The target was a Sel1 repeat family protein from Sphingomonas: MSNICGVTGTDGATKTSSAEAAFELGMAYSSGSSGVPLDLVQAHRWLNVAALCGYRPALAWRAEIAAEMEGREIVEAQRLARATISEIERKAA

The starting design was a 67-residue minibinder: QNKSKKSRREERRERKIQNRKAMLEFVRARKSGDARAFAATLSSSQKRMLISVFADDPEAVEELESQ

Computed backbone of the complex, before any changes:
């Protein structure tokens, strides 16, 4: 399985679309499609991951869904995104 | 009384959800080569939204505008 964050991969052939995959997952959660429930915390988490990996459309949609979220939900989504990024970085190290 | 305000809020939320679905389907259609056909099914407001989001991608903008 390719690295979820291809932007951080300087070790050669970086697989494209890992940031796009995170974006698609985030958008699926934001609309309750593709077999996942509507869950804005998960949506924000995965849009954060996509944005940190350099997928610029995720920035716009993260802002859109954040307007519908409570502050506690945003804090939790940020914690989950950091944990996800840390896991990716540990595996890539 | 409360029903009209609640209904309006629910309608806005439903519209936002439909726009998020349209975004996801557009991204998928671009990967499968069907972006122009999919764009033809979108409302003018959905097209404007997508153009705003993909402003840095002139091919995506062209696909959305060339109908």
């Amino acid at each position: 399985m390719s690295n979820i964050c291809g932007v951080t991969g300087t070790d050669g052939a970086t697989k494209t679309s890992s940031a796009e995959a995170a974006f698609e997952l985030g958008m699926a959660y934001s609309s309750g499609s593709s077999g996942v429930p509507l869950d804005l915390v998960q949506a924000h988490r995965w849009l954060n991951v996509a944005a940190l990996c350099g997928y610029r459309p995720a920035l716009a949609w993260r802002a859109e869904i954040a307007a519908e979220m409570e502050g506690r939900e945003i804090v939790e989504a940020q914690r989950l995104a950091r944990a996800t990024i840390s896991e990716i970085e540990r595996k890539a190290a | 009384q409360n029903k009209s305000k609640k209904s309006r809020r629910e309608e806005r939320r439903e519209r936002k959800i439909q726009n998020r679905k349209a975004m996801l389907e557009f991204v998928r259609a671009r990967k499968s080569g069907d972006a122009r056909a999919f764009a033809a099914t979108l409302s003018s407001s959905q097209k404007r939204m997508l153009i705003s989001v993909f402003a840095d991608d002139p091919e995506a903008v062209e696909e959305l505008e060339s109908q």

The site was largely helical, with a hydrophobic patch of target Phe23, Met27, Pro57 and Trp61 flanked by acidic Glu24 and Glu68. Binder helix 1 ran across this surface, while helix 3 rested against target Pro57, Ala60 and Trp61. All structures and effects on binding were computed, not measured.

The verdict on the first swap, p.Arg20Met in binder helix 1, was reduced predicted binding. Arginine had lain against target Met27, Ser30 and Trp61 and hydrogen-bonded to the Ser30 backbone. Methionine reached target Ile65 but gave up Met27 and the hydrogen bond, and the salt bridge from binder Arg28 to target Glu24 also disappeared. In this pose, arginine's polar tip probably helped anchor the helix.

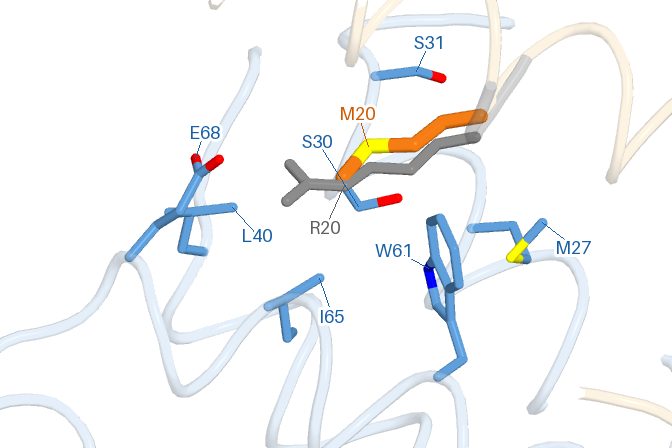
Binder p.Arg20Met near target Met27, Ser30 and Trp61, with the old side chain gray, the new one orange and target residues blue. Dashes in these pictures mark polar contacts in a single prediction; only those that persist from model to model count as bonds in the text.

With p.Met23Thr, predicted binding moved upward, and this variant became the current lead. The smaller threonine kept methionine's contacts from helix 1 to target Phe23, Met27 and Trp61, while binder Asp56 gained packing against target Arg56. A shorter side chain may have let the binder settle more comfortably.

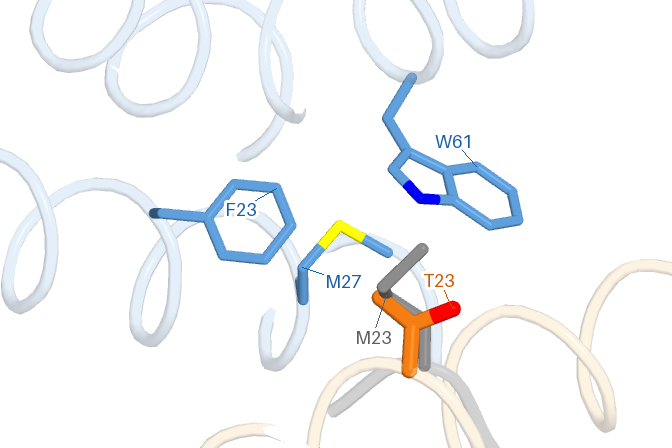
Binder p.Met23Thr beside target Phe23, Met27 and Trp61.

After p.Arg20Asn, p.Arg28Leu and p.Met49Trp, the binder was predicted to hold the target far more loosely than the current lead did. Binder Asn20 hydrogen-bonded to target Ser30 but lacked the salt bridge to Glu68 that arginine made in the lead. Binder Leu28 forfeited a salt bridge to target Glu24 and a hydrogen bond to Ser34. In helix 3, Trp49 retained target Trp61 and added Glu64. Removing positive charges from an acidic surrounding was a plausible cost, although no swap was isolated.

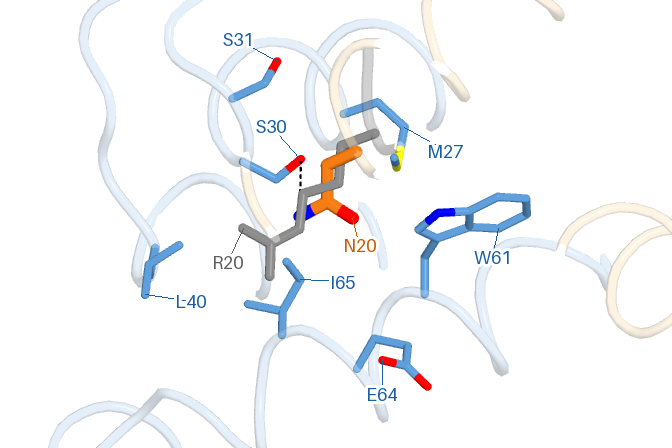
Binder p.Arg20Asn near target Met27, Ser30 and Trp61.

The next variant, p.Thr23Val, lowered modelled affinity relative to the current lead. Valine met the same target residues, Phe23, Met27 and Trp61, but binder Asp56 lost its packing against target Arg56. Valine resembles threonine in shape, with a methyl in place of the hydroxyl, so threonine's advantage probably involved polarity and was not a matter of size alone.

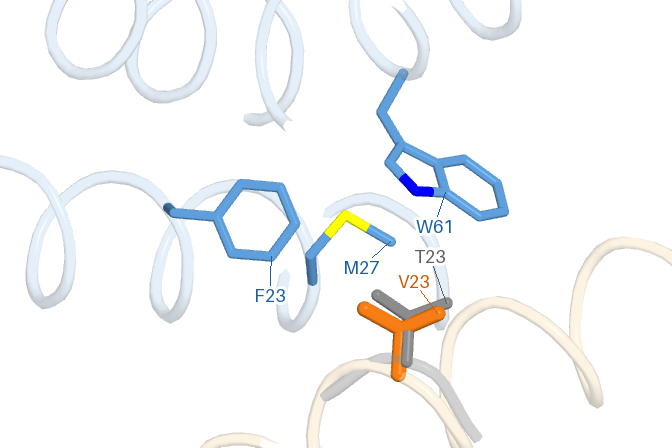
Binder p.Thr23Val beside target Phe23, Met27 and Trp61.

For p.Arg13Leu, p.Lys21Ser and p.Val53Met together, the computed verdict was reduced binding. Binder position 13 went from grazing target Leu38 to grazing Glu68, and the short serine at position 21 kept little of lysine's contact with target Ser31. In helix 3, Met53 stayed on target Trp61 but exchanged Pro57 for Ala60. Either loss of packing could have contributed.

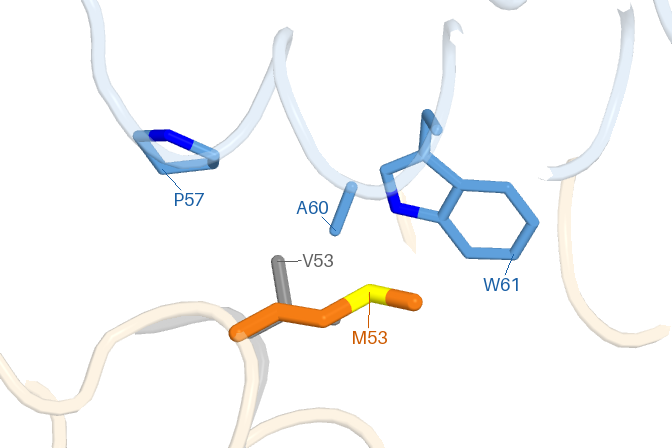
Binder p.Val53Met with target Pro57, Ala60 and Trp61.

Predicted binding moved in neither direction with p.Ile17Leu, and the lead was kept. Isoleucine in helix 1 had rested on target Ser31, whereas leucine only brushed Ser30, Ser31 and Leu38. Binder Lys21 also left target Ser31, suggesting that this packing contributed little in this pose.

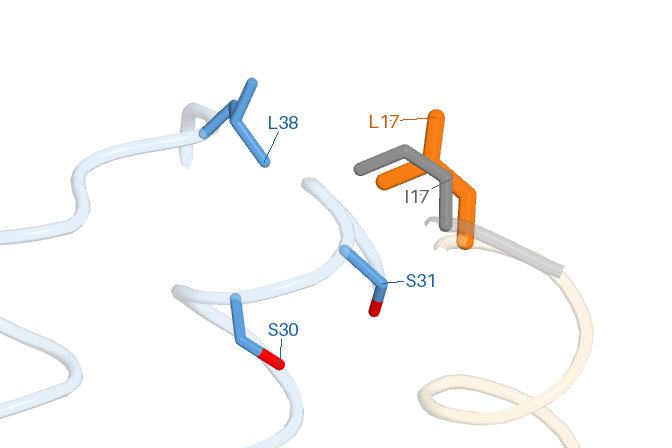
Binder p.Ile17Leu near target Ser30, Ser31 and Leu38.

After p.Val27Ser, the binder was expected to hold on about as tightly as the current lead, which stayed in place. Valine in helix 1 had contacted target Glu20, Phe23 and Glu24. Serine kept only Glu24 but hydrogen-bonded to it, perhaps offsetting the lost nonpolar contact.

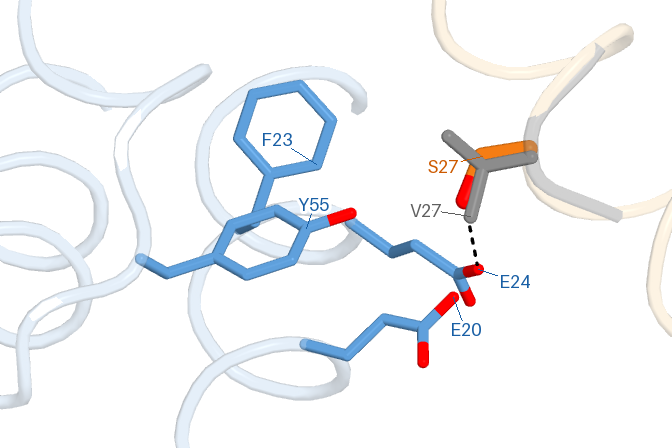
Binder p.Val27Ser with target Glu20, Phe23, Glu24 and Tyr55.

Combining p.Arg13Leu, p.Arg20Met and p.Val27Ser raised predicted affinity, and all three swaps joined Thr23 in the current lead. The binder shifted on the target. Its Leu13 lay against target Leu40 and Glu68, where arginine had only skimmed Leu38. Its Met20 gave up arginine's polar bonds and nestled among target Phe23, Met27, Leu47 and Trp61, a setting suited to a flexible nonpolar chain. Its Ser27 left valine's partners to pack against and hydrogen-bond with target Tyr55.

Elsewhere, binder Arg9 and Arg12 gained polar links to target Glu68, while binder Thr23 lost target Phe23 and Met27. Alone, p.Arg20Met had been unfavorable and p.Val27Ser neutral, and p.Arg13Leu had appeared only in a losing combination. The benefit therefore could not be assigned to one swap and probably depended on the new pose.

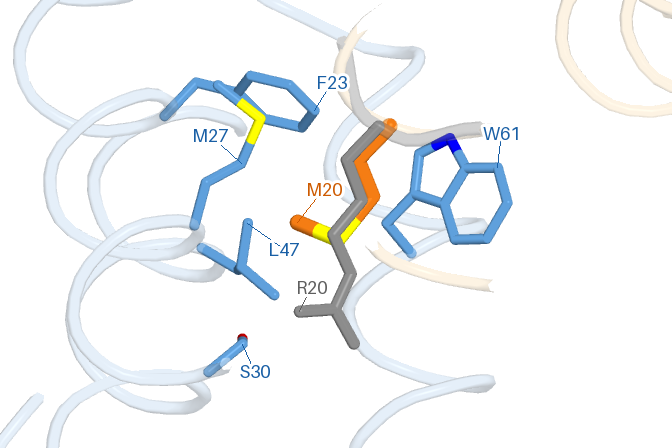
Binder p.Arg20Met among target Phe23, Met27, Leu47 and Trp61, with the old binder laid onto the new pose.

The verdict on p.Asn19Met was essentially unchanged predicted binding, and it was not retained. Both side chains leaned from helix 1 onto target Trp61, and binder Thr23 regained target Phe23. Greater hydrophobicity here apparently added little.

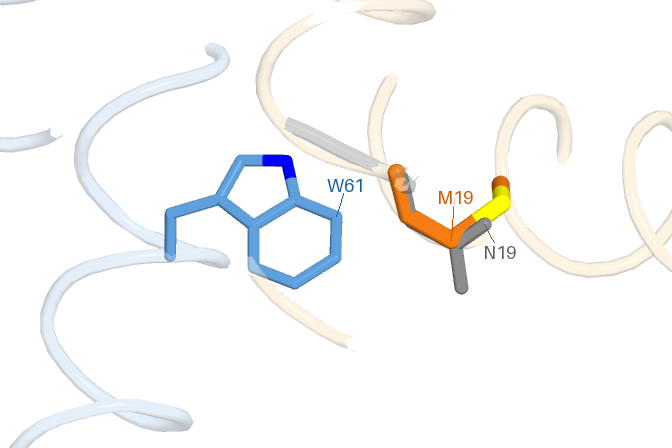
Binder p.Asn19Met beside target Trp61.

When p.Ile17Leu was tried on the current lead, modelled binding went up, and the swap was carried forward. Isoleucine had been touching target Ser30 and Ser31, whereas leucine contacted Met27 and Ser31, although binder Met20 lost target Leu47. The shifted pose had probably brought a hydrophobic partner within leucine's reach, which would explain why the same swap was neutral earlier.

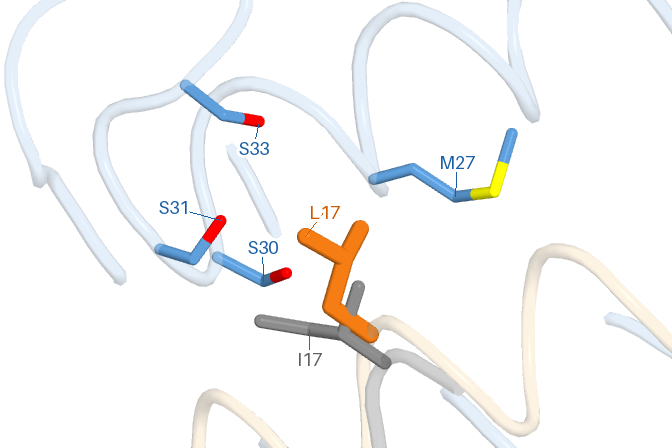
Binder p.Ile17Leu near target Met27, Ser30 and Ser31.

After p.Ser66Ala, the predicted grip on the target was about that of the current lead, which was kept. Neither residue at this helix 4 position made lasting contact with the target.

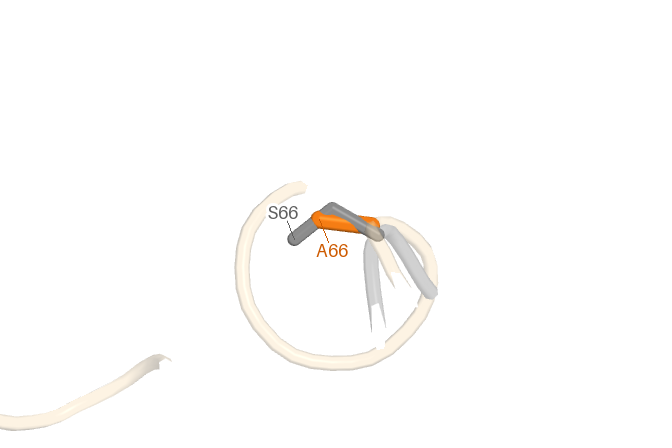
Binder p.Ser66Ala, with no target residue close enough to draw.

The variant carrying p.Glu11Arg, p.Asp34Leu and p.Asp57Ser had sharply lowered computed affinity, and it could not be placed reliably on the target. The original binder residues, in helix 1, helix 2 and a loop respectively, had no stable target partners, so contacts did not explain the result. Removing acidic residues may have disturbed the binder's own fold or charge balance.

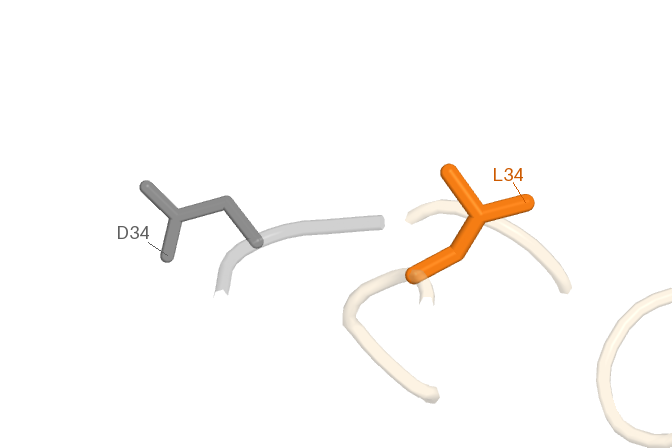
Binder p.Asp34Leu laid onto the earlier design's pose, with no target residue close enough to draw.

For p.Leu13Phe, the verdict was weaker predicted binding. Leucine had fitted against target Leu40 and Glu68, but phenylalanine met Leu38 instead. Binder Arg9 and Lys16 lost their hydrogen bonds to the target backbone at Glu68 and Glu64, respectively. Although binder Met20 regained target Leu47, the bulkier ring seemed to unseat this end of helix 1.

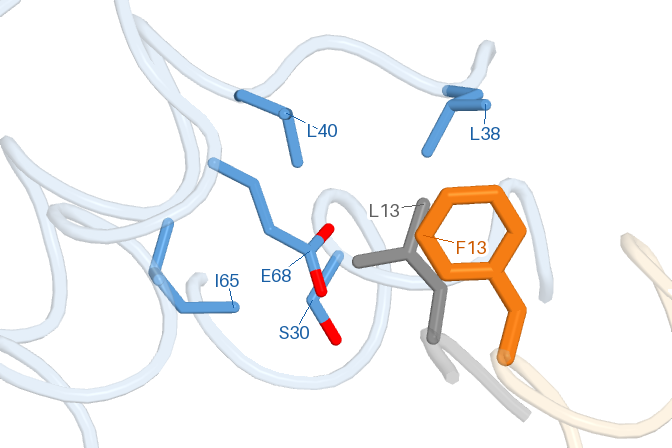
Binder p.Leu13Phe near target Leu38, Leu40 and Glu68.

With p.Ser7Gly, computed binding stayed about level and the lead stood. This binder loop position had no persistent target contact as either serine or glycine.

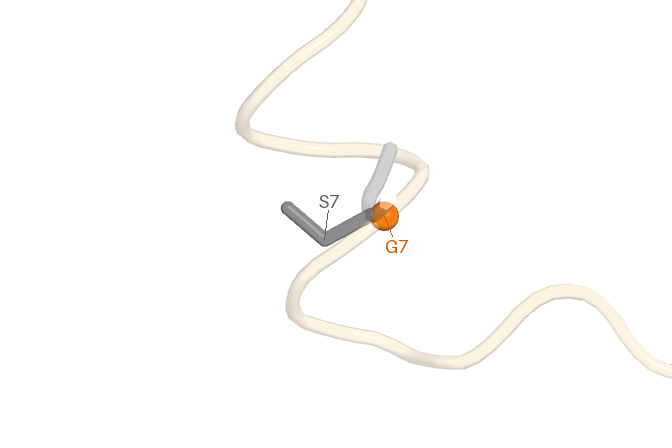
Binder p.Ser7Gly, with no target residue close enough to draw.

After p.Asn19Phe, the binder was modelled as holding on about as firmly as the current lead, and the swap was dropped. Phenylalanine contacted target Trp61 just as asparagine and methionine had, so an aromatic partner for that ring offered no evident advantage here.

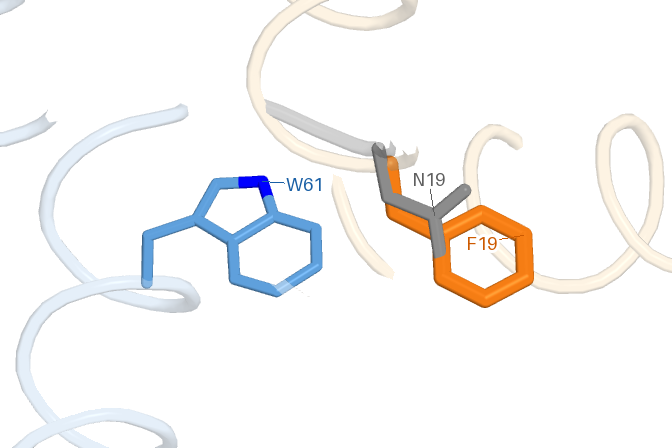
Binder p.Asn19Phe beside target Trp61.

The helix 3 swap p.Phe54Ile greatly lowered predicted affinity. Phenylalanine had rested against target Pro57, while the isoleucine variant yielded no dependable bound arrangement. Aromatic faces pair well with proline rings, and a branched aliphatic chain may have failed to replace that contact or to support the binder's own helical packing.

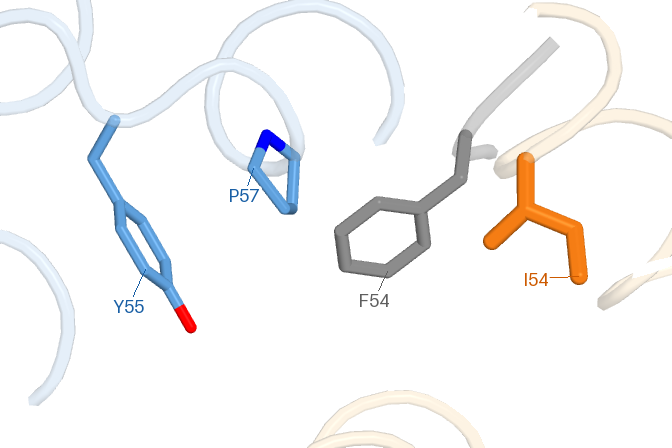
Binder p.Phe54Ile near target Tyr55 and Pro57.

The verdict on p.Lys16Phe, p.Asn19Tyr and p.Lys31Tyr, all in helix 1, was greatly reduced predicted binding, with no trustworthy placement on the target. Binder Lys16 had formed salt bridges to target Glu64 and Glu68 and lain along Trp61, while binder Lys31 had paired with target Glu20. Because binder position 19 had tolerated other large residues beside target Trp61, losing the lysines was the likelier cause, though neither was tested alone.

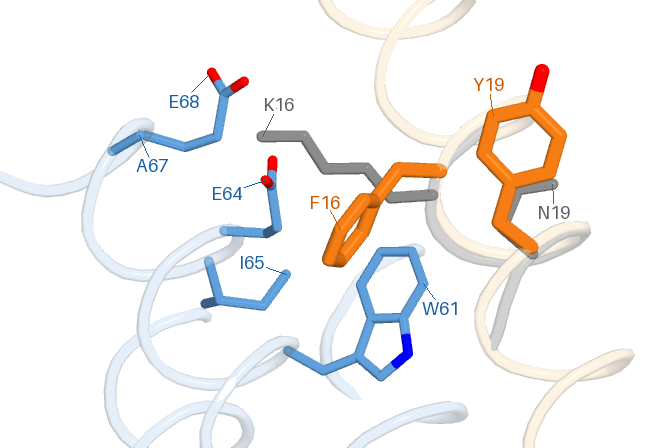
Binder p.Lys16Phe and p.Asn19Tyr laid onto the earlier design's pose, near target Trp61, Glu64 and Glu68.

The best design overall carried p.Arg13Leu, p.Ile17Leu, p.Arg20Met, p.Met23Thr and p.Val27Ser, and was predicted to bind far better than the start, with a confidently modelled interface: QNKSKKSRREERLERKLQNMKATLEFSRARKSGDARAFAATLSSSQKRMLISVFADDPEAVEELESQ

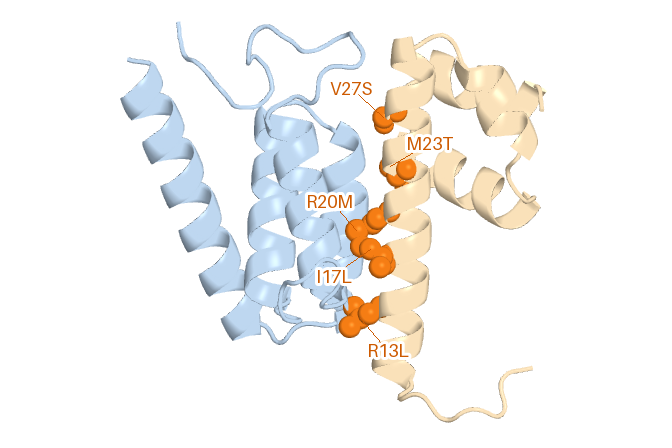
The final complex, with the target pale blue, the binder pale orange and side chains that differ from the start as orange spheres.

For this target, the predictions favored a binder helix with a nonpolar middle and basic flanks. Binder Leu17, Met20 and Leu24 covered the patch formed by target Phe23, Met27 and Trp61, with binder Leu13 against target Leu40. Small hydroxyl residues suited binder positions 23 and 27, hydrogen-bonding to target Trp61 and Tyr55. Binder Arg12 and Lys16 met the acidic region of target Glu64 and Glu68, and binder Arg28 and Lys31 met that of target Glu20 and Glu24. Beyond this helix, binder Met49, Val53 and the aromatic Phe54 covered target Trp61 and Pro57, and binder Asp56 paired with target Arg56.

The predictions disfavored phenylalanine at binder position 13, valine at 23 and isoleucine at 54, along with combinations that stripped the flanking salt bridges or acidic residues outside the interface. Swaps at binder positions 7, 19 and 66 made little difference. Leu17, Met20 and Ser27 were favored only in the shifted pose, so they are best treated as a set with Leu13.